# Designing a minibinder against putative 3-methyladenine DNA glycosylase

The target is putative 3-methyladenine DNA glycosylase: MKVLPRKFYMNDTKQVAKDLLGKTLVRKIGNQVLSGVIIETEAYKGKNDPASHASRKKTERNKIMFSEVGRAYVYFTYGMHYCFNVVAKKEEDESGAVLIRAIQPQQGIKHMVKNRKTDVISNLTNGPGKLTQAMAITLKQYDLDLTKNSSLFIINGKKPTKIMTKPRVGIKTGIDKLWNFSYKI

The starting binder is: SGLGPWAHALAQIREYLQMRVDNGDVVTLAKYLKFTQKIIELAEGDEKAQRQLRAARARVQRAKDRLERQ

All structures and outcomes described here are computed predictions, plausible but never checked by measurement.

## Pro5Ile/Phe35Asn/Leu42Ile

Binder Pro5 rests against target Leu139 and Tyr142, binder Phe35 against target Phe76, Met80 and Tyr82, and binder Leu42 against target Thr138 and Lys140. Does Pro5Ile/Phe35Asn/Leu42Ile tend to improve or spoil binding?

It is predicted to spoil it, so the starting binder remains the parent sequence. The variant cannot be placed reliably on the target. Putting polar asparagine against a hydrophobic patch is a plausible cause, though no change is isolated.

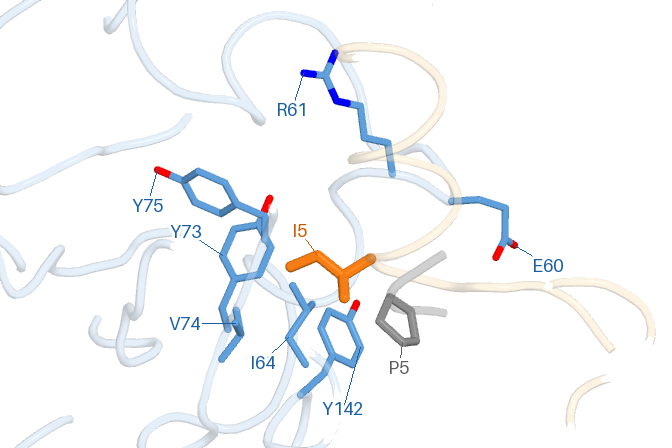
Pro5Ile, overlaid on the parent pose, with the old side chain gray, the new one orange and target residues, including Arg61, Ile64 and Tyr142, blue. The close-ups each come from a single predicted structure, whose polar contacts are dashed; the text follows the consensus of the predictions, so the two can differ.

## Gln12Ser/Ile13Ala/Ile39Leu

Binder Gln12 and Ile39 meet target Phe76 from different helices, while binder Ile13 grazes it. Is Gln12Ser/Ile13Ala/Ile39Leu likely to strengthen binding?

No, the prediction is weaker binding, and the parent stays. No dependable pose emerges, perhaps because trimming two side chains and reshaping a third leaves that ring poorly covered.

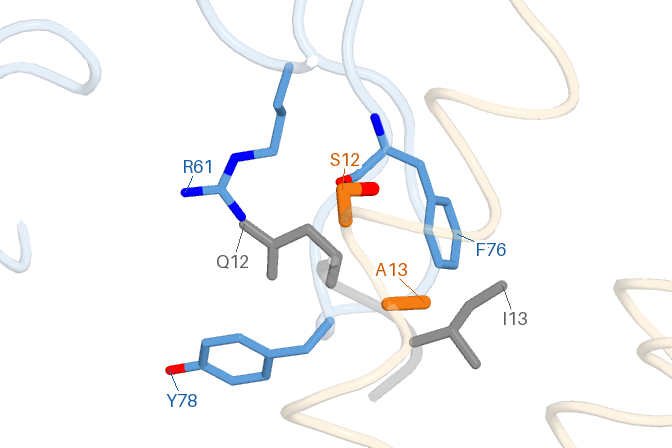
Gln12Ser/Ile13Ala with target Arg61, Phe76 and Tyr78.

## Pro5Arg/His8Arg/Phe35Leu

Binder Pro5 and Phe35 cover hydrophobic surface, and binder His8 hydrogen-bonds to target Arg61. Does Pro5Arg/His8Arg/Phe35Leu outperform the parent sequence?

No, it is predicted to underperform and is dropped. Its placement is uncertain, but two added positive charges may be unwelcome near the target's arginine.

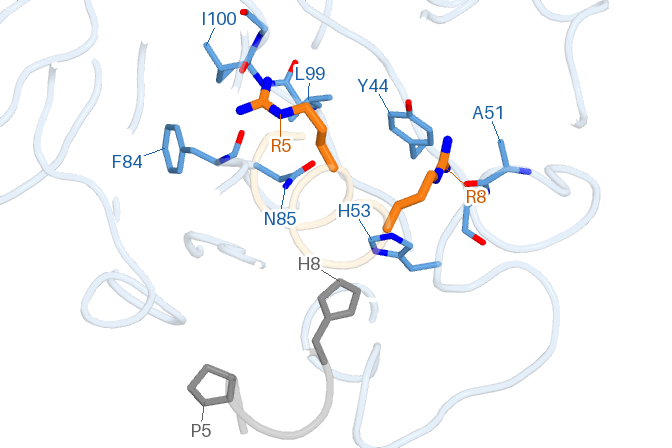
Pro5Arg/His8Arg, overlaid on the parent pose, with target residues including Tyr44, His53 and Arg101.

## Gly4Asn/Tyr16Asp/Thr28Gln

Binder Tyr16 lies against target Tyr78. Binder Gly4 only brushes target Glu60 and Tyr142, as binder Thr28 does target Met80. Would you expect Gly4Asn/Tyr16Asp/Thr28Gln to improve or spoil binding?

It greatly improves predicted binding and becomes the parent sequence. The new residues touch much the same places, so their contacts do not explain the gain. Elsewhere, binder Glu15 loses a hydrogen bond to target Tyr78, while binder Leu3 settles against target Lys63, Ile64 and Asp143, which may help.

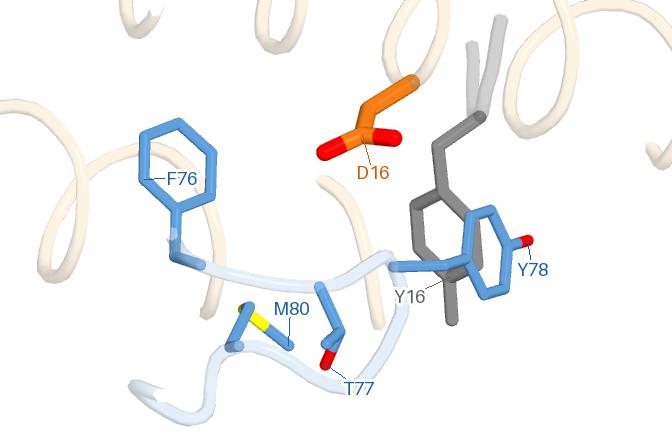
Tyr16Asp with target Phe76, Thr77, Tyr78 and Met80.

## Asp16Phe

Binder Asp16 now sits against target Tyr78. Is Asp16Phe likely to strengthen binding?

No, predicted binding is far weaker, and aspartate stays. Phenylalanine finds no lasting contact, the pose shifts, and binder Gln12 leaves target Phe76. This position may need a polar group.

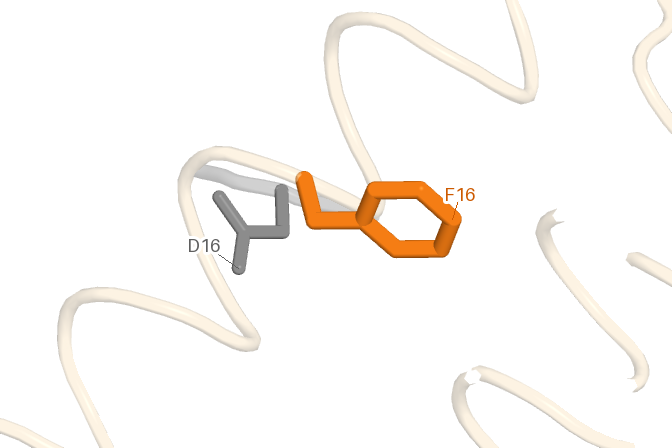
Asp16Phe, with the parent overlaid on the new pose and no target residue near enough to draw.

## Asn23Asp

Binder Asn23, in the first helix, scarcely reaches target Tyr78. Does Asn23Asp outperform the parent sequence?

No, they are predicted to perform alike, and the parent is kept. Aspartate makes no stable contact, so the charge probably lies too far out to matter.

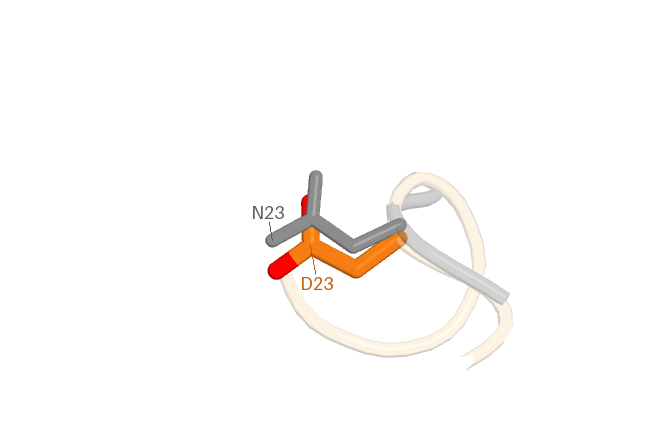
Asn23Asp, with the parent overlaid on the new pose and no target residue within drawing range.

## Arg20Phe

Binder Arg20 leans on target Tyr78 and hydrogen-bonds to its backbone. Can you tell whether Arg20Phe improves or spoils binding?

It improves predicted binding and is carried forward. Phenylalanine gives up the hydrogen bond but keeps the packing. A neutral ring may be less costly to hold against the tyrosine than a flexible, charged chain.

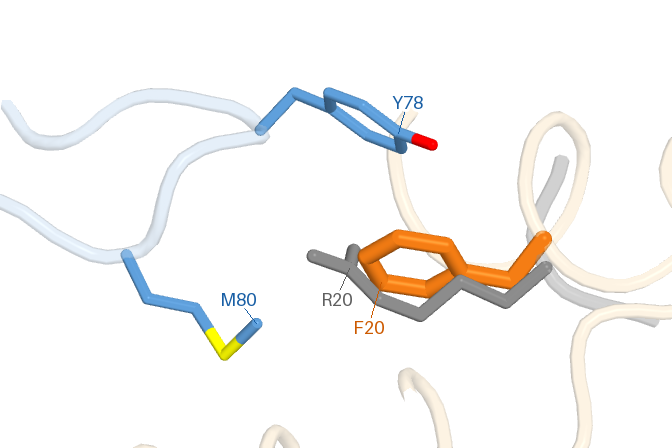
Arg20Phe with target Tyr78 and Met80.

## Asn4Trp/Asp16Tyr/Phe20Ala

Binder Asp16 and Phe20 both touch target Tyr78, while Asn4, in the binder's opening loop, skims target Glu60 and Tyr142. Is Asn4Trp/Asp16Tyr/Phe20Ala likely to strengthen binding?

Yes, that is the prediction, and this becomes the parent sequence. Binder Trp4 has no persistent contact, and binder Ala20 still touches target Tyr78. The binder's restored Tyr16 spans target Phe76, Thr77 and Tyr78. Three hydrogen bonds to the target's backbone appear: binder Tyr16 and Gln12 reach target Phe76, and binder Gln28 reaches target Tyr78.

Tyrosine's hydroxyl may supply what phenylalanine lacks at position 16. Yet tyrosine leaves in one improved variant and returns in another, so its value may depend on the accompanying changes.

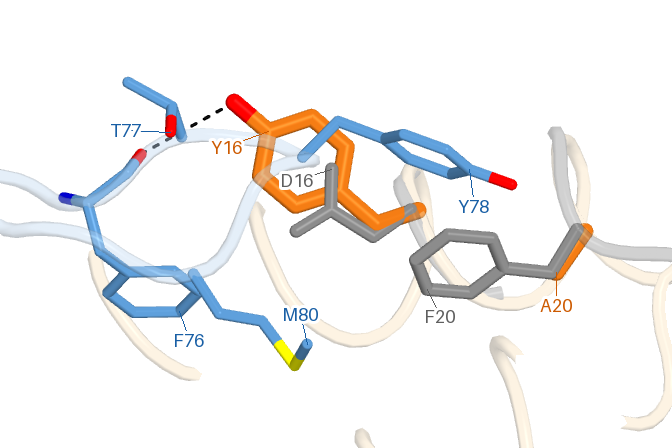
Asp16Tyr/Phe20Ala with target Phe76, Thr77, Tyr78 and Met80.

## Gln12Met/Gln28Glu/Ile39Leu

Binder Gln12 and Gln28 make two of those backbone bonds, and binder Ile39 contacts target Phe76 and Leu139. Does Gln12Met/Gln28Glu/Ile39Leu outperform the parent sequence?

No, it is predicted to underperform and is set aside. Binder Met12 and Glu28 keep packing but lose both bonds, and binder Leu39 misses target Leu139. Neither methionine nor charged glutamate can donate a hydrogen bond as glutamine does, which may explain part of the loss.

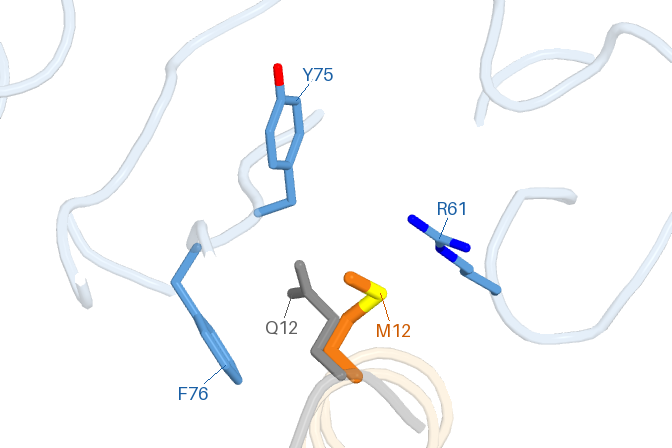
Gln12Met with target Arg61, Tyr75 and Phe76.

## Gln28Pro

Binder Gln28 bonds to the backbone of target Tyr78 from the second helix. Does Gln28Pro tend to improve or spoil binding?

It badly spoils predicted binding, so glutamine stays. Proline still touches the tyrosine but cannot donate the hydrogen bond, and it may also strain the helix.

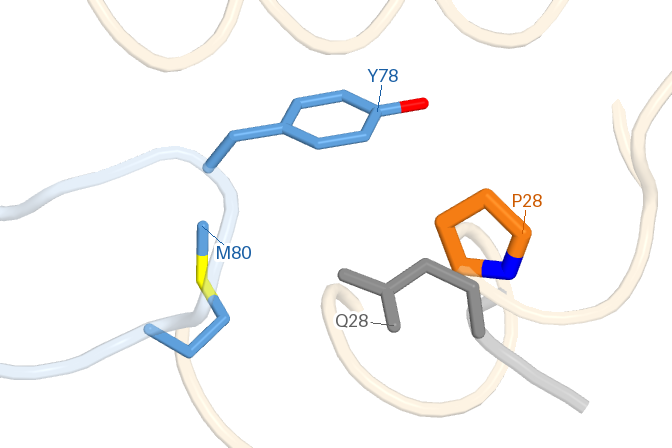
Gln28Pro with target Tyr78 and Met80.

## Tyr32Met

Binder Tyr32, a turn further along, rests on target Met80. Is Tyr32Met likely to strengthen binding?

Yes, modelled binding is stronger, and the change joins the parent sequence. Methionine keeps that contact. Binder Ala9 and Ile13 now press on target Phe76, and target Met80 gains binder Tyr16 as a partner while losing binder Lys31. A slimmer, flexible side chain may let the helices seat more closely.

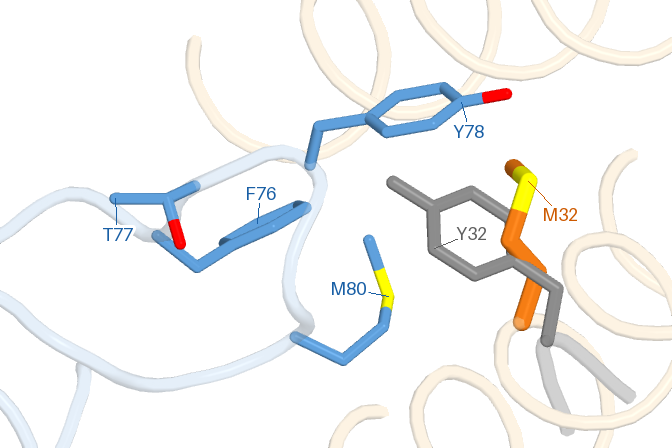
Tyr32Met with target Phe76, Thr77, Tyr78 and Met80.

## Lys31Arg

Binder Lys31 now only grazes target Met80. Does Lys31Arg outperform the parent sequence?

No, their predicted binding is alike, and lysine stays. Arginine lies against the methionine, but binder Leu42 loses its backbone hydrogen bond to target Lys140, so the effects may cancel.

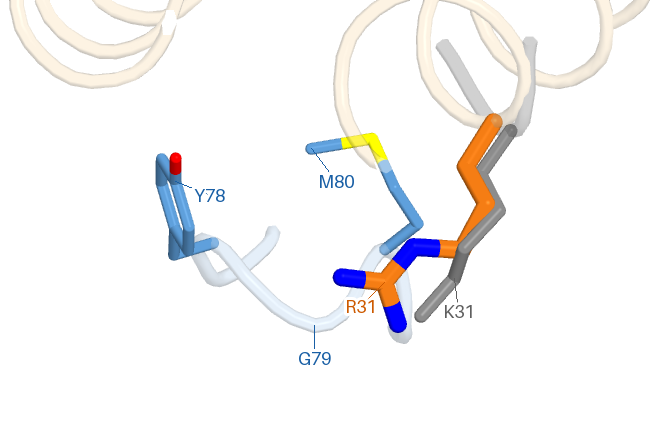
Lys31Arg with target Tyr78, Gly79 and Met80.

## Trp6Ala/His8Glu/Tyr16Ile

Binder Trp6 covers target Leu139, binder His8 hydrogen-bonds to target Tyr73 and the Arg61 backbone, and binder Tyr16 bonds to the backbone of target Phe76. Would you say Trp6Ala/His8Glu/Tyr16Ile improves or spoils binding?

It is predicted to spoil it severely, and the parent stands. Alanine loses steady contact, while glutamate and isoleucine keep some packing but none of those bonds. Binder Leu3 also leaves target Lys63 and Ile64. Any of these losses could contribute.

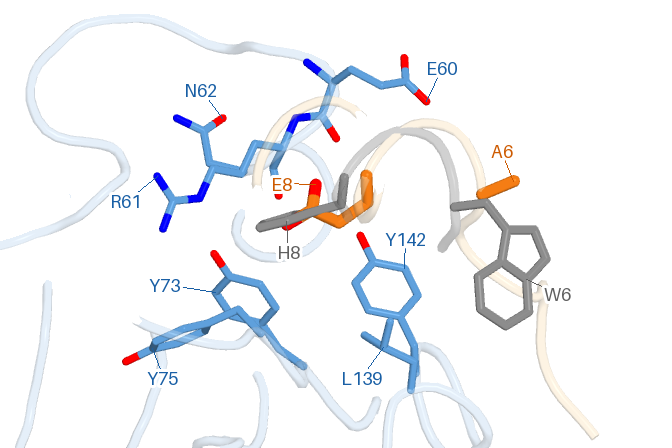
Trp6Ala/His8Glu with target residues including Arg61, Tyr73, Leu139 and Tyr142.

## Phe35Leu

Binder Phe35 nestles among target Phe76, Met80, His81 and Tyr82. Is Phe35Leu alone likely to strengthen binding?

No, it is expected to weaken it, and phenylalanine stays. Leucine reaches only the first two of those residues, suggesting that this patch needs the breadth of a ring as well as hydrophobicity.

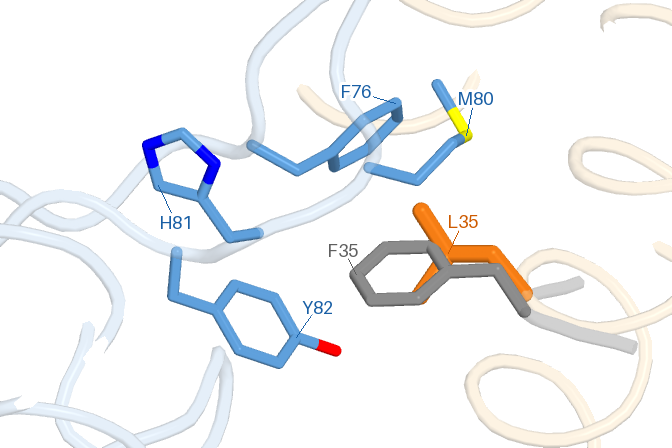
Phe35Leu with target Phe76, Met80, His81 and Tyr82.

## His8Tyr/Tyr16Val/Met32Phe

Binder His8 bridges target Arg61 and Tyr73, binder Tyr16 lies along target Phe76 to Tyr78, and binder Met32 touches target Met80. Does His8Tyr/Tyr16Val/Met32Phe outperform the parent sequence?

No, it is predicted to fall far short and is dropped. Binder Tyr8 trades histidine's hydrogen bonds for one to the backbone of target Glu60, and binder Val16 keeps only target Tyr78. These losses may outweigh the contact that binder Phe32 adds with target Phe76, or that ring may itself be too bulky.

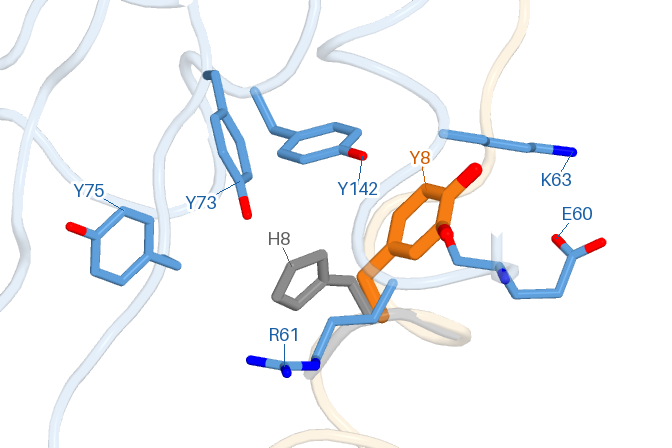
His8Tyr with target residues including Glu60, Arg61, Lys63 and Tyr142.

## Gln12Arg

Binder Gln12 lies on target Phe76 and bonds to its backbone. Does Gln12Arg tend to improve or spoil binding?

It seems to do neither in the prediction, so glutamine stays. Arginine bonds instead to target His53 and Tyr73, but its charge sits close to target Arg61, and binder His8 loses its bond to that tyrosine. Gains and costs probably balance.

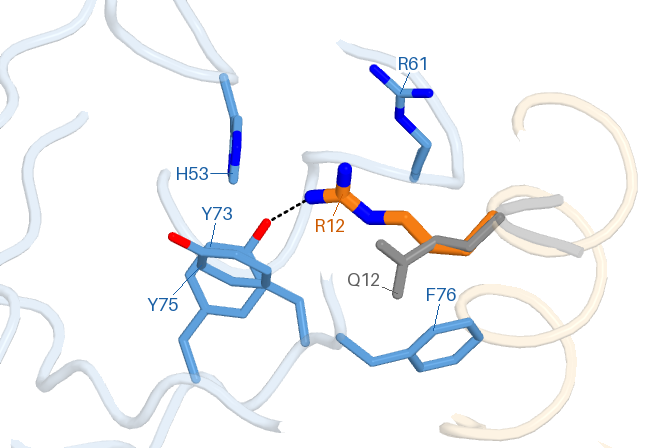
Gln12Arg with target His53, Arg61, Tyr73, Tyr75 and Phe76.

## What this target wants from a binder

The best design comes from the Tyr32Met trial. It differs from the start by Gly4Trp/Arg20Ala/Thr28Gln/Tyr32Met and is predicted to bind far better, with a confidently modelled interface.

Its sequence is: SGLWPWAHALAQIREYLQMAVDNGDVVQLAKMLKFTQKIIELAEGDEKAQRQLRAARARVQRAKDRLERQ

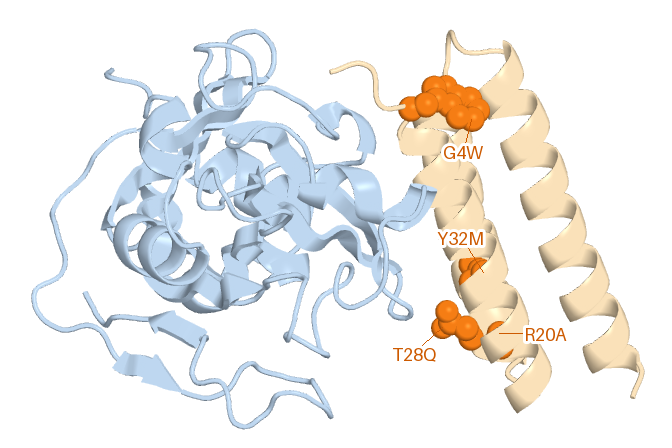
The final complex, with the target pale blue, the binder pale orange and side chains that differ from the start as orange spheres.

The predictions favor hydrophobic cover for target Phe76, Met80 and their neighbors: a broad ring at binder position 35 and flexible methionine at 32. Binder Leu3, Trp6, Ile39 and Leu42 extend the packing, though none is tested alone.

They also favor side chains that hydrogen-bond to the target's backbone, namely binder His8, Gln12, Tyr16 and Gln28, although much of that evidence comes from combined changes. Binder position 20 does better with phenylalanine than arginine, and alanine serves there alongside Tyr16. Arginine at 12 or 31 and aspartate at 23 are tolerated without benefit.

The single changes the predictions disfavor in the binder are proline at 28, leucine at 35, and phenylalanine in place of aspartate at 16. They also argue against combinations that strip away the backbone hydrogen bonds, even when much of the packing survives.